Designing a nanobody against a DUF1266 domain-containing protein

The target is a DUF1266 domain-containing protein from Marinobacter, possibly one domain of it: MTDFALTEEQRQWLFGLSSPMVAINVDAEASYLEPAMWPDHKTPEFLALEDSWGISNRDDLLSTVAQMTDDGHATSIPTDYWRWPQQTPSERAQARACPDPEPQHLLETFVDRTAVLTGQGGIRAWDLARMGFLLRSGYFLSYLDEAEMLHLHLQLALRARYWYQSWDQYLAGFLCGRLLWRTLNCDSADEVAELLLGNAAQEWLEPLFRELNTAFTNPANSLPWDLELPHSERPDSLPEMLT

The starting nanobody, numbered sequentially along its chain, is: QVQLQESGGGLVQAGGSLTLSCAVSGLKLSSLLVGWFRQAPGKEREFVAAIYVRFGITYYTDSVKGRFTISRDNAKNTVFLQMNSLKPEDTAVYYCAAPRNEFPGLYSNEKIYKYWGQGTQVTVSS

Here is the predicted structure of the unmutated complex.
Amino acid sequence: MTDFALTEEQRQWLFGLSSPMVAINVDAEASYLEPAMWPDHKTPEFLALEDSWGISNRDDLLSTVAQMTDDGHATSIPTDYWRWPQQTPSERAQARACPDPEPQHLLETFVDRTAVLTGQGGIRAWDLARMGFLLRSGYFLSYLDEAEMLHLHLQLALRARYWYQSWDQYLAGFLCGRLLWRTLNCDSADEVAELLLGNAAQEWLEPLFRELNTAFTNPANSLPWDLELPHSERPDSLPEMLT
Amino acid sequence: QVQLQESGGGLVQAGGSLTLSCAVSGLKLSSLLVGWFRQAPGKEREFVAAIYVRFGITYYTDSVKGRFTISRDNAKNTVFLQMNSLKPEDTAVYYCAAPRNEFPGLYSNEKIYKYWGQGTQVTVSS
């Protein structure tokens, strides 16, 4: 049996993909560098995958990762980040000139303001970071062994590098995705506007952005985006997925 | 208490149309994801359609795309499933469902849905 080996830097780079999920959970002692994301605890009550994610076993985990990696919230929420690089200045001006108090216009305004930050990948990082979180959580819960968790992480890395050119773009995609996800629970167009375009956006994102950029253990702060990563053979114990 | 109540089921001939309703109480409709699922005899329950009510964002399983339309009426706190061009394969008990607030998972994963109606039978005859 050929065992692929990752260097410590390569492992850390992979865990950088879920660093935004660590930043959200620092008060619960999430770790940027620990493979299972959490220090050893005698109980997993702070990790409630069944209630939140509908994940109660290995098959649920694998099905969720298989589906949401390429077909999650980034494809469900109607944002046109992929079109933005190809729009002419006139097309962008016409989109902005459409007066509409409806939430869809607010989404379009938000995309227009943020597309330079995320690039064409848009909010794909929102899904990818959360799948990295699920892989590390699955390892913590013994739904995956380490080789399976790392192999699937490498498949996330291929997608991240396909969509994004830098850690800054990736992290911007996550932050924008988190805001857009939060709008699904707003009660009114005024709340959507405040969350996406007003003071609530700044207040809600600033602590997370600060944590991500100042945590010295966050691999996204110390490792180059283009760090060389190995090719990985799929372990025999995993079904064909994320090909 | 959160309650979901389906209505509008019945017998219809193939090619016909039917509108299902899901009345929601105990939660604000405007902040909900509402999903429709169906279960045919001897089969597992499967996803049909969902709506993020705030934005009117809709999703459909491939087999109903173009034939079914999910919509809402906030004043009546009700979600509708308009089913057109019905086929015998659409025969099933139809359920509406909603998750608790702020779910991270995918709209088609039935395990995120915590509140379920009792179901309404739709029968499509040939």
């Amino acid at each position: 049996m050929t065992d692929f080996a990752l260097t410590e830097e390569q492992r850390q780079w992979l865990f950088g993909l879920s660093s935004p999920m660590v930043a959200i959970n620092v008060d619960a002692e999430a770790s940027y560098l620990e493979p299972a994301m959490w220090p050893d605890h005698k109980t997993p009550e702070f990790l409630a995958l069944e209630d939140s994610w509908g994940i109660s076993n290995r098959d649920d985990l694998l099905s969720t990762v298989a589906q949401m990696t390429d077909d999650g919230h980034a494809t469900s929420i109607p944002t046109d980040y992929w079109r933005w690089p190809q729009q002419t200045p006139s097309e962008r001006a016409q989109a902005r000139a459409c007066p509409d108090p409806e939430p869809q216009h607010l989404l379009e305004t938000f995309v227009d303001r943020t597309a330079v930050l995320t690039g064409q990948g848009g909010i794909r990082a929102w899904d990818l970071a959360r799948m990295g979180f699920l892989l590390r959580s699955g390892y913590f819960l013994s739904y995956l062994d380490e080789a399976e968790m790392l192999h699937l992480h490498l498949q996330l890395a291929l997608r991240a590098r396909y969509w994004y050119q830098s850690w800054d773009q990736y992290l911007a995609g996550f932050l924008c995705g988190r805001l857009l996800w939060r709008t699904l629970n707003c009660d009114s167009a005024d709340e959507v506007a405040e969350l996406l375009l007003g003071n609530a956006a700044q207040e809600w994102l600033e602590p997370l952005f600060r944590e991500l950029n100042t945590a010295f253990t966050n691999p996204a702060n110390s490792l180059p985006w283009d760090l060389e990563l190995p090719h990985s053979e799929r372990p025999d114990s995993l079904p064909e997925m994320l090909t | 208490q959160v309650q979901l109540q389906e209505s509008g089921g019945g017998l219809v001939q193939a090619g016909g149309s039917l509108t299902l309703s899901c009345a929601v109480s105990g939660l604000k409709l405007s902040s909900l994801l509402v999903g429709w699922f169906r279960q045919a005899p001897g089969k597992e329950r499967e996803f049909v359609a969902a709506i993020y009510v705030r934005f009117g964002i809709t999703y459909y399983t491939d087999s109903v795309k173009g034939r079914f339309t999910i919509s809402r009426d906030n004043a009546k706190n009700t979600v509708f499933l308009q089913m057109n061009s019905l086929k015998p394969e659409d025969t099933a008990v139809y359920y509406c469902a909603a998750p608790r607030n702020e779910f991270p998972g995918l709209y088609s994963n039935e395990k995120i849905y915590k509140y379920w109606g009792q179901g309404t039978q739709v029968t499509v005859s040939s």

All structures and binding effects described here are computed, not measured.

The first trial swaps Ser31Arg in CDR1, where the serine only grazes target residues Leu184 to Asp187. This variant's predicted binding is on par with that of the starting design, which remains the template, the best design so far. The arginine rests against target Asn185, apparently adding little.

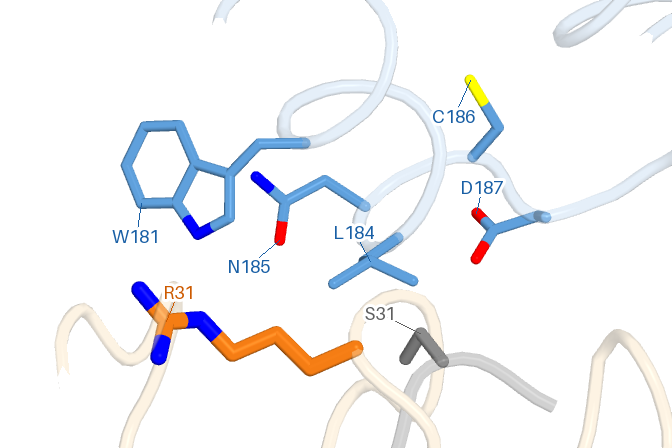
Ser31Arg near target Asn185 and Asp187, with the old side chain gray, the new one orange and target residues blue. Each close-up shows one of several predicted models, with close polar atoms joined by dashes; the text follows the consensus of the predictions, so the two can differ.

The next trial pairs Tyr52Phe in CDR2 with Glu102Trp in CDR3. The tyrosine touches target Leu184, while the glutamate touches target Trp181 and forms a salt bridge with Arg182. In this variant, the modelled association is about as strong as in the template, which stays. Phe52 keeps the tyrosine's contact, and Trp102 meets target His73, Trp181 and Leu184, perhaps offsetting the lost salt bridge.

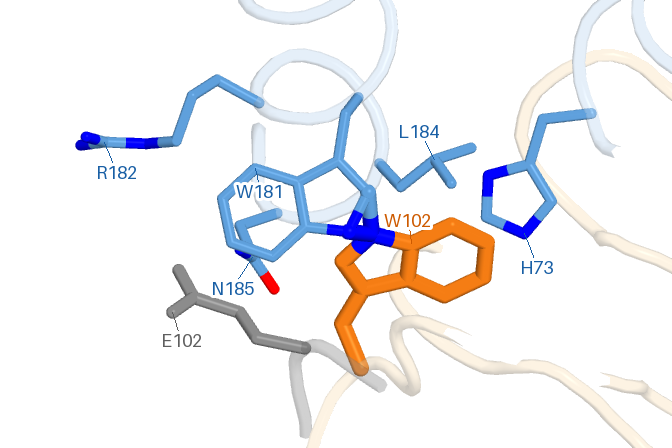
Glu102Trp beside target His73, Trp181, Arg182 and Leu184.

Gly105Arg alters a CDR3 glycine whose backbone hydrogen-bonds to target His73. Carrying it, the binder is greatly impaired in predicted binding, and the swap is dropped. No reliable bound arrangement emerges, so contacts cannot explain the loss, though a long side chain may not fit here.

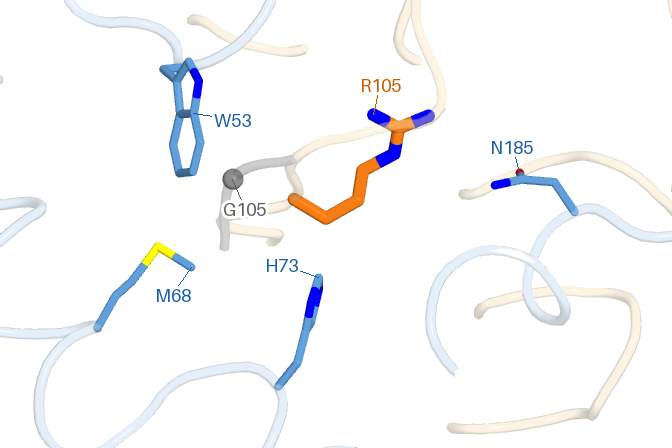
Gly105Arg with target Trp53, Met68 and His73.

Lys111Tyr replaces a CDR3 lysine that lies against target Gly54 and forms a salt bridge with Asp60. With it in place, the binder is predicted to fall far short of the template, which stays. The tyrosine cannot be placed with confidence, but losing the positive charge opposite the aspartate is a plausible cause.

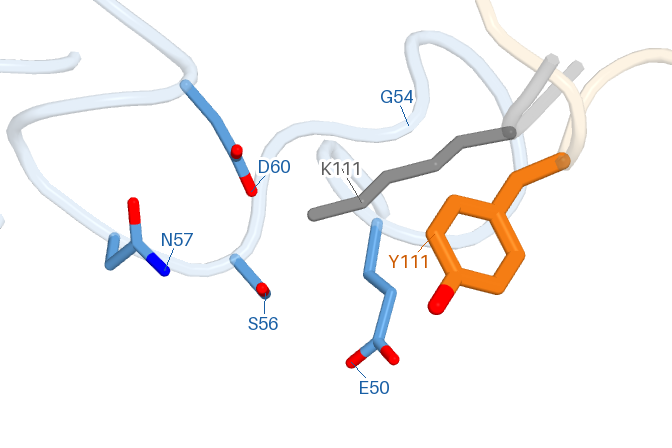
Lys111Tyr with target Gly54 and Asp60.

Tyr52Val and Arg54Ile come together in CDR2. The tyrosine touches target Leu184; the arginine hydrogen-bonds to the backbone of target Cys186 and Asp187 and pairs with the latter's charge. This variant's computed binding is stronger than the template's, and it becomes the new template. Val52 still touches target Leu184, now joined by binder Phe103, and Ile54 lies along target Leu184 and Cys186 to Ser188. Nonpolar packing may suit this patch better than the arginine's polar bonds, although neither swap can be credited alone.

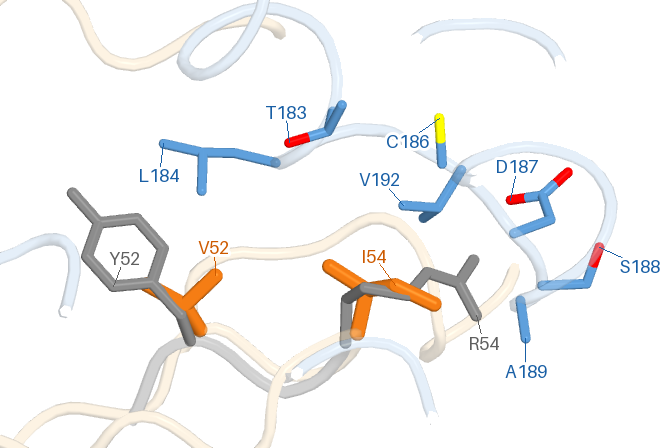
Arg54Ile and Tyr52Val near target Leu184, Cys186, Asp187 and Ser188.

The next trial combines Ser31Lys and Val52Met. In the current template, the serine hydrogen-bonds to target Asp187 and the valine touches target Leu184. In this variant, the predicted association is weaker than in the template, so neither swap is kept. Lys31 touches target Asp187 without the hydrogen bond, and Met52 reaches target Ile77 as well as Leu184. The lost bond or the longer side chain at position 52 could be responsible.

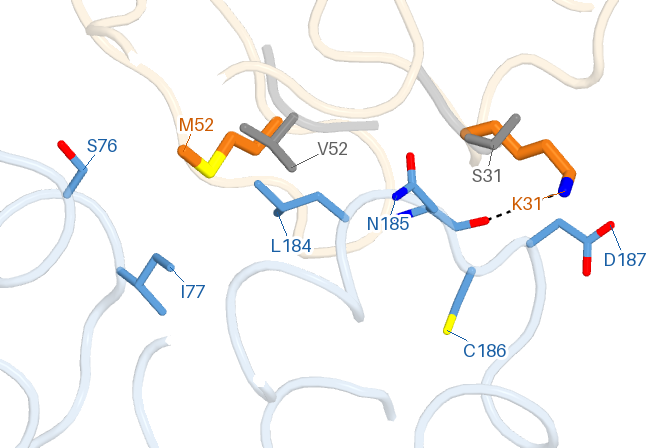
Ser31Lys and Val52Met with target Ile77, Leu184 and Asp187.

Gly105Gln returns to the glycine that bonds to target His73. Carrying it, the binder is impaired in modelled binding, and glycine stays. The glutamine touches target Trp53 and hydrogen-bonds to Arg130, but binder Phe103 loses its backbone bond to target Trp181, and binder Pro104 leaves target Ser52 and Trp53. A large side chain here probably displaces the loop, which would also fit the arginine result.

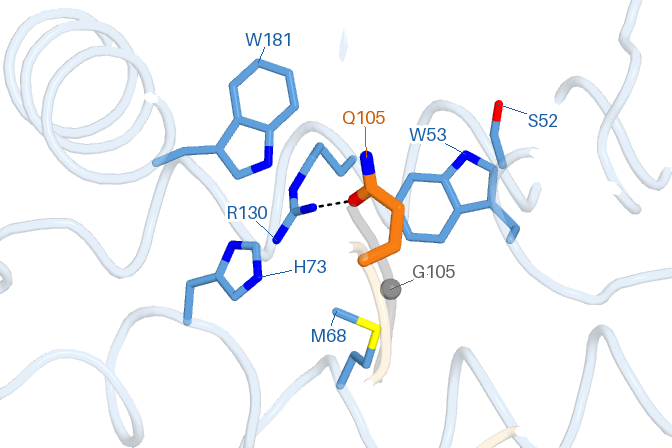
Gly105Gln among target Ser52, Trp53, His73 and Arg130.

Pro104Gln changes the neighboring proline, which sits against target Ser52 and Trp53 and bonds through its backbone to target Arg130. With this swap in place, the binder is predicted to outperform the template and replaces it. The glutamine keeps those contacts, touches target Trp181, and adds backbone hydrogen bonds to target Ser52 and His73 and a side-chain bond to Arg130. Unlike proline, glutamine can donate hydrogen bonds and has a polar side chain, which likely suits this partly polar site.

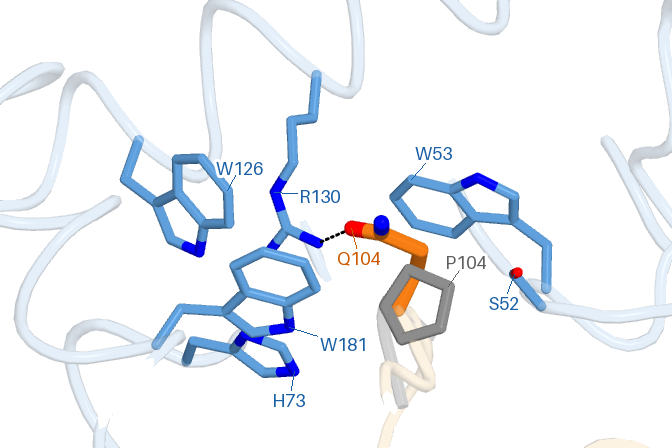
Pro104Gln among target Ser52, Trp53, His73, Arg130 and Trp181.

Phe55Tyr in CDR2 is tried with Phe103Trp in CDR3. Binder Phe55 lies against target Pro103, Leu107, Thr183, Leu184 and Val192, while binder Phe103 touches target Leu184 and bonds through its backbone to Trp181. This variant's predicted binding is stronger than the template's, and both swaps are carried forward. Tyr55 keeps its packing, reaches target Gln104 and hydrogen-bonds to target Thr183; Trp103 retains its predecessor's contacts. Binder Ile54 also gains target Pro103 and Val192, and binder Asn101 bonds to target Asn185. The new hydroxyl may help, but its effect is not isolated.

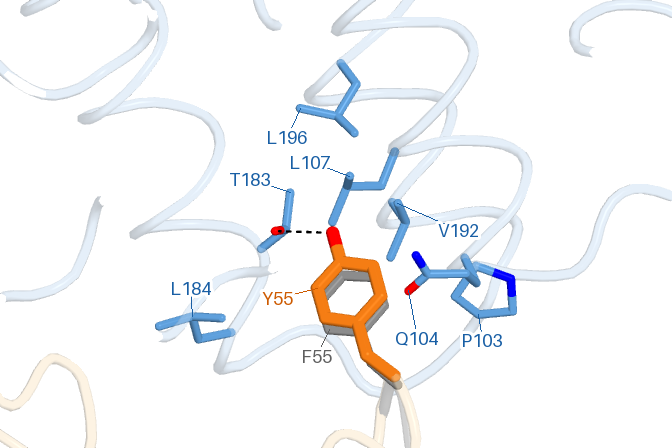
Phe55Tyr among target Pro103, Gln104, Leu107, Thr183 and Val192.

Val52Pro and Arg100Lys alter a valine that now only brushes target Leu184 and a CDR3 arginine that forms a salt bridge with target Asp51. In this variant, the computed association is far weaker than in the template, and both are discarded. Pro52 has no lasting target contact, Lys100 scarcely reaches the aspartate, and CDR1 loses contacts with target Asn185 and Asp187. The missing salt bridge, a backbone distorted by proline, or both may be responsible.

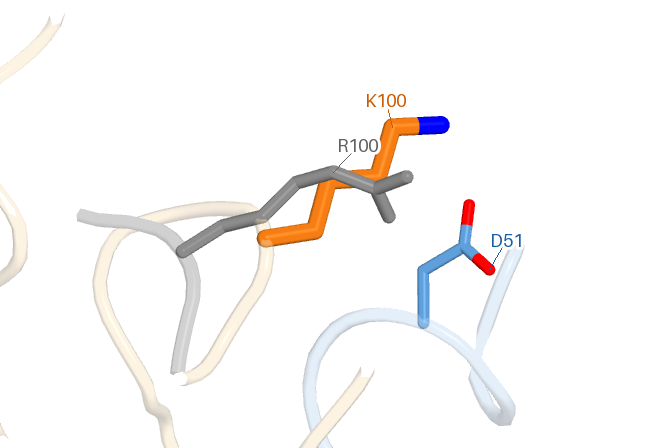
Arg100Lys beside target Asp51.

Asn101Leu and Ile112Trp both lie in CDR3, where the asparagine hydrogen-bonds to target Asn185 and the isoleucine touches target Trp53. Carrying them, the binder is impaired in predicted binding, so the template stands. Each new residue touches the same partner, but the hydrogen bond disappears. Binder Gln104 also loses its backbone bond to target Ser52 and its contact with Trp181, and binder Ile54 leaves target Asp187. Lost polarity or added bulk may unsettle the fit.

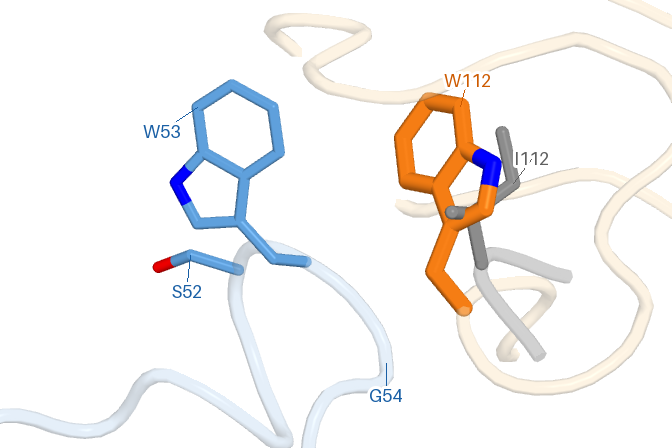
Ile112Trp near target Ser52, Trp53 and Gly54.

Ser30His replaces a CDR1 serine that touches target Asp187 and hydrogen-bonds to its backbone. With it in place, the binder is expected to underperform the template, and serine stays. Histidine preserves both interactions, but binder Lys28 loses its packing against that aspartate, and binder Ser31 and Asn101 lose their bonds to target Asn185. The larger ring probably shifts its neighbors.

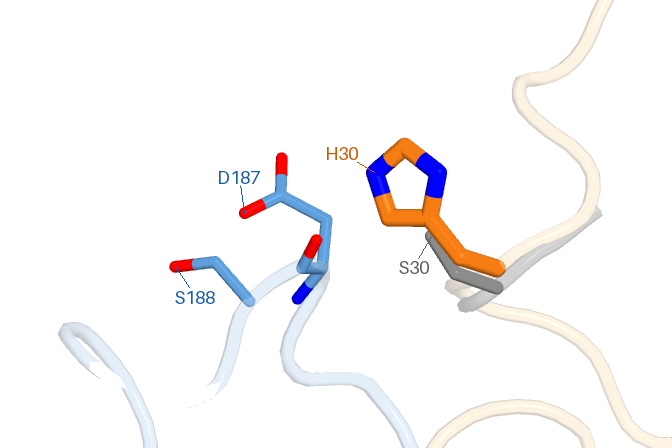
Ser30His beside target Asp187 and Ser188.

Glu102Lys reverses the charge of a residue that pairs with target Arg182, touches Trp181 and bonds through its backbone to Asn185. This variant's modelled binding is on par with that of the template, which is retained. The lysine keeps the latter two contacts while sitting near the like-charged arginine. As the tryptophan variant also suggests, this salt bridge seems to contribute little.

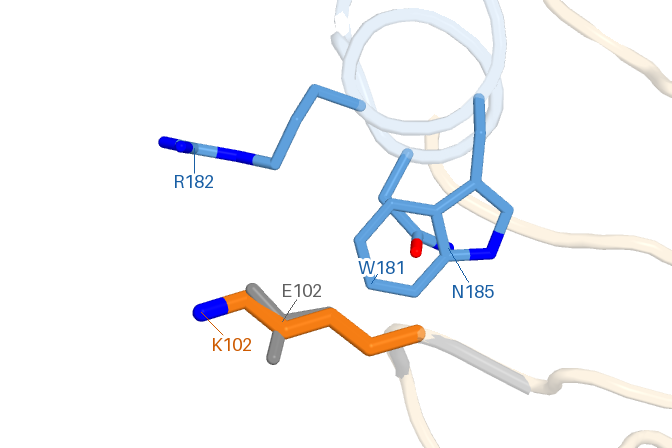
Glu102Lys with target Trp181, Arg182 and Asn185.

Ser31Lys is now tried alone, at a serine whose backbone bonds to target Asn185. In this variant, the predicted association is about as strong as in the template, so the swap is not adopted. The lysine adds a salt bridge to target Asp187 and a bond to the Asn185 backbone, while binder Asn101 and Asn109 lose bonds to target Asn185 and Trp53. Gains and losses may cancel. This points to Val52Met as the liability in the earlier pair, although the template has since changed.

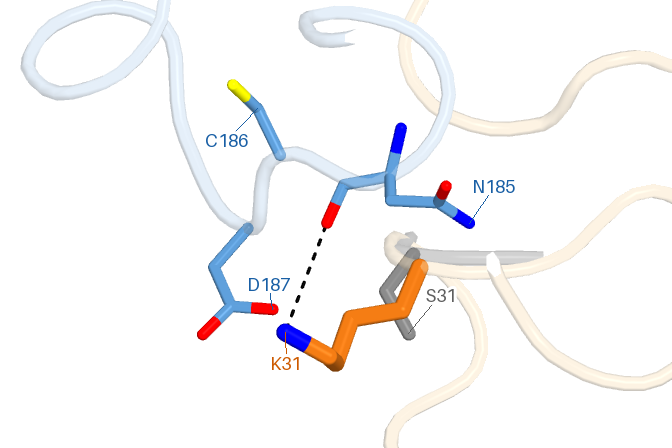
Ser31Lys with target Asn185, Cys186 and Asp187.

The best design, predicted to bind far better than the start, carries Tyr52Val, Arg54Ile, Phe55Tyr, Phe103Trp and Pro104Gln: QVQLQESGGGLVQAGGSLTLSCAVSGLKLSSLLVGWFRQAPGKEREFVAAIVVIYGITYYTDSVKGRFTISRDNAKNTVFLQMNSLKPEDTAVYYCAAPRNEWQGLYSNEKIYKYWGQGTQVTVSS

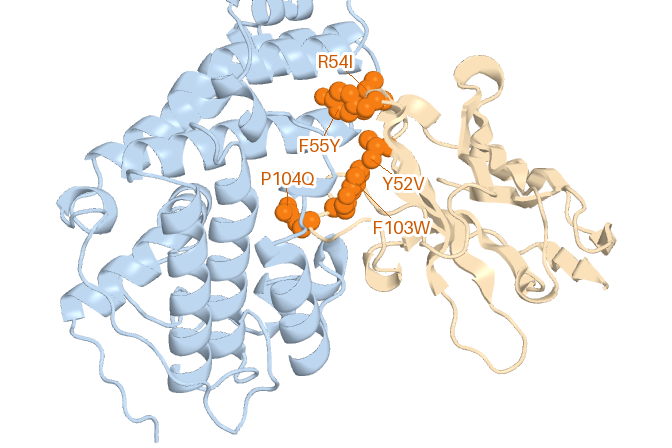
The final complex, with the target pale blue, the binder pale orange and side chains that differ from the start as orange spheres.

The predictions favor a binder that covers the target's nonpolar patch around Leu184 and Val192 with isoleucine at 54, tyrosine at 55 and tryptophan at 103, alongside valine at 52, though these swaps are only assessed in pairs. In CDR3 they favor a hydrogen-bonding glutamine at 104, facing target Ser52, His73 and Arg130, followed by glycine at 105. They also support keeping binder Lys111 opposite target Asp60, a small Ser30 and, less certainly, binder Arg100 and Asn101 opposite target Asp51 and Asn185.

Binder positions 31 and 102 tolerate the changes tried without predicted gain. The changes to avoid are bulk at 105 or 30 and an uncharged aromatic at 111, and, on the evidence of paired swaps, proline or methionine at 52, lysine at 100, leucine at 101 and tryptophan at 112.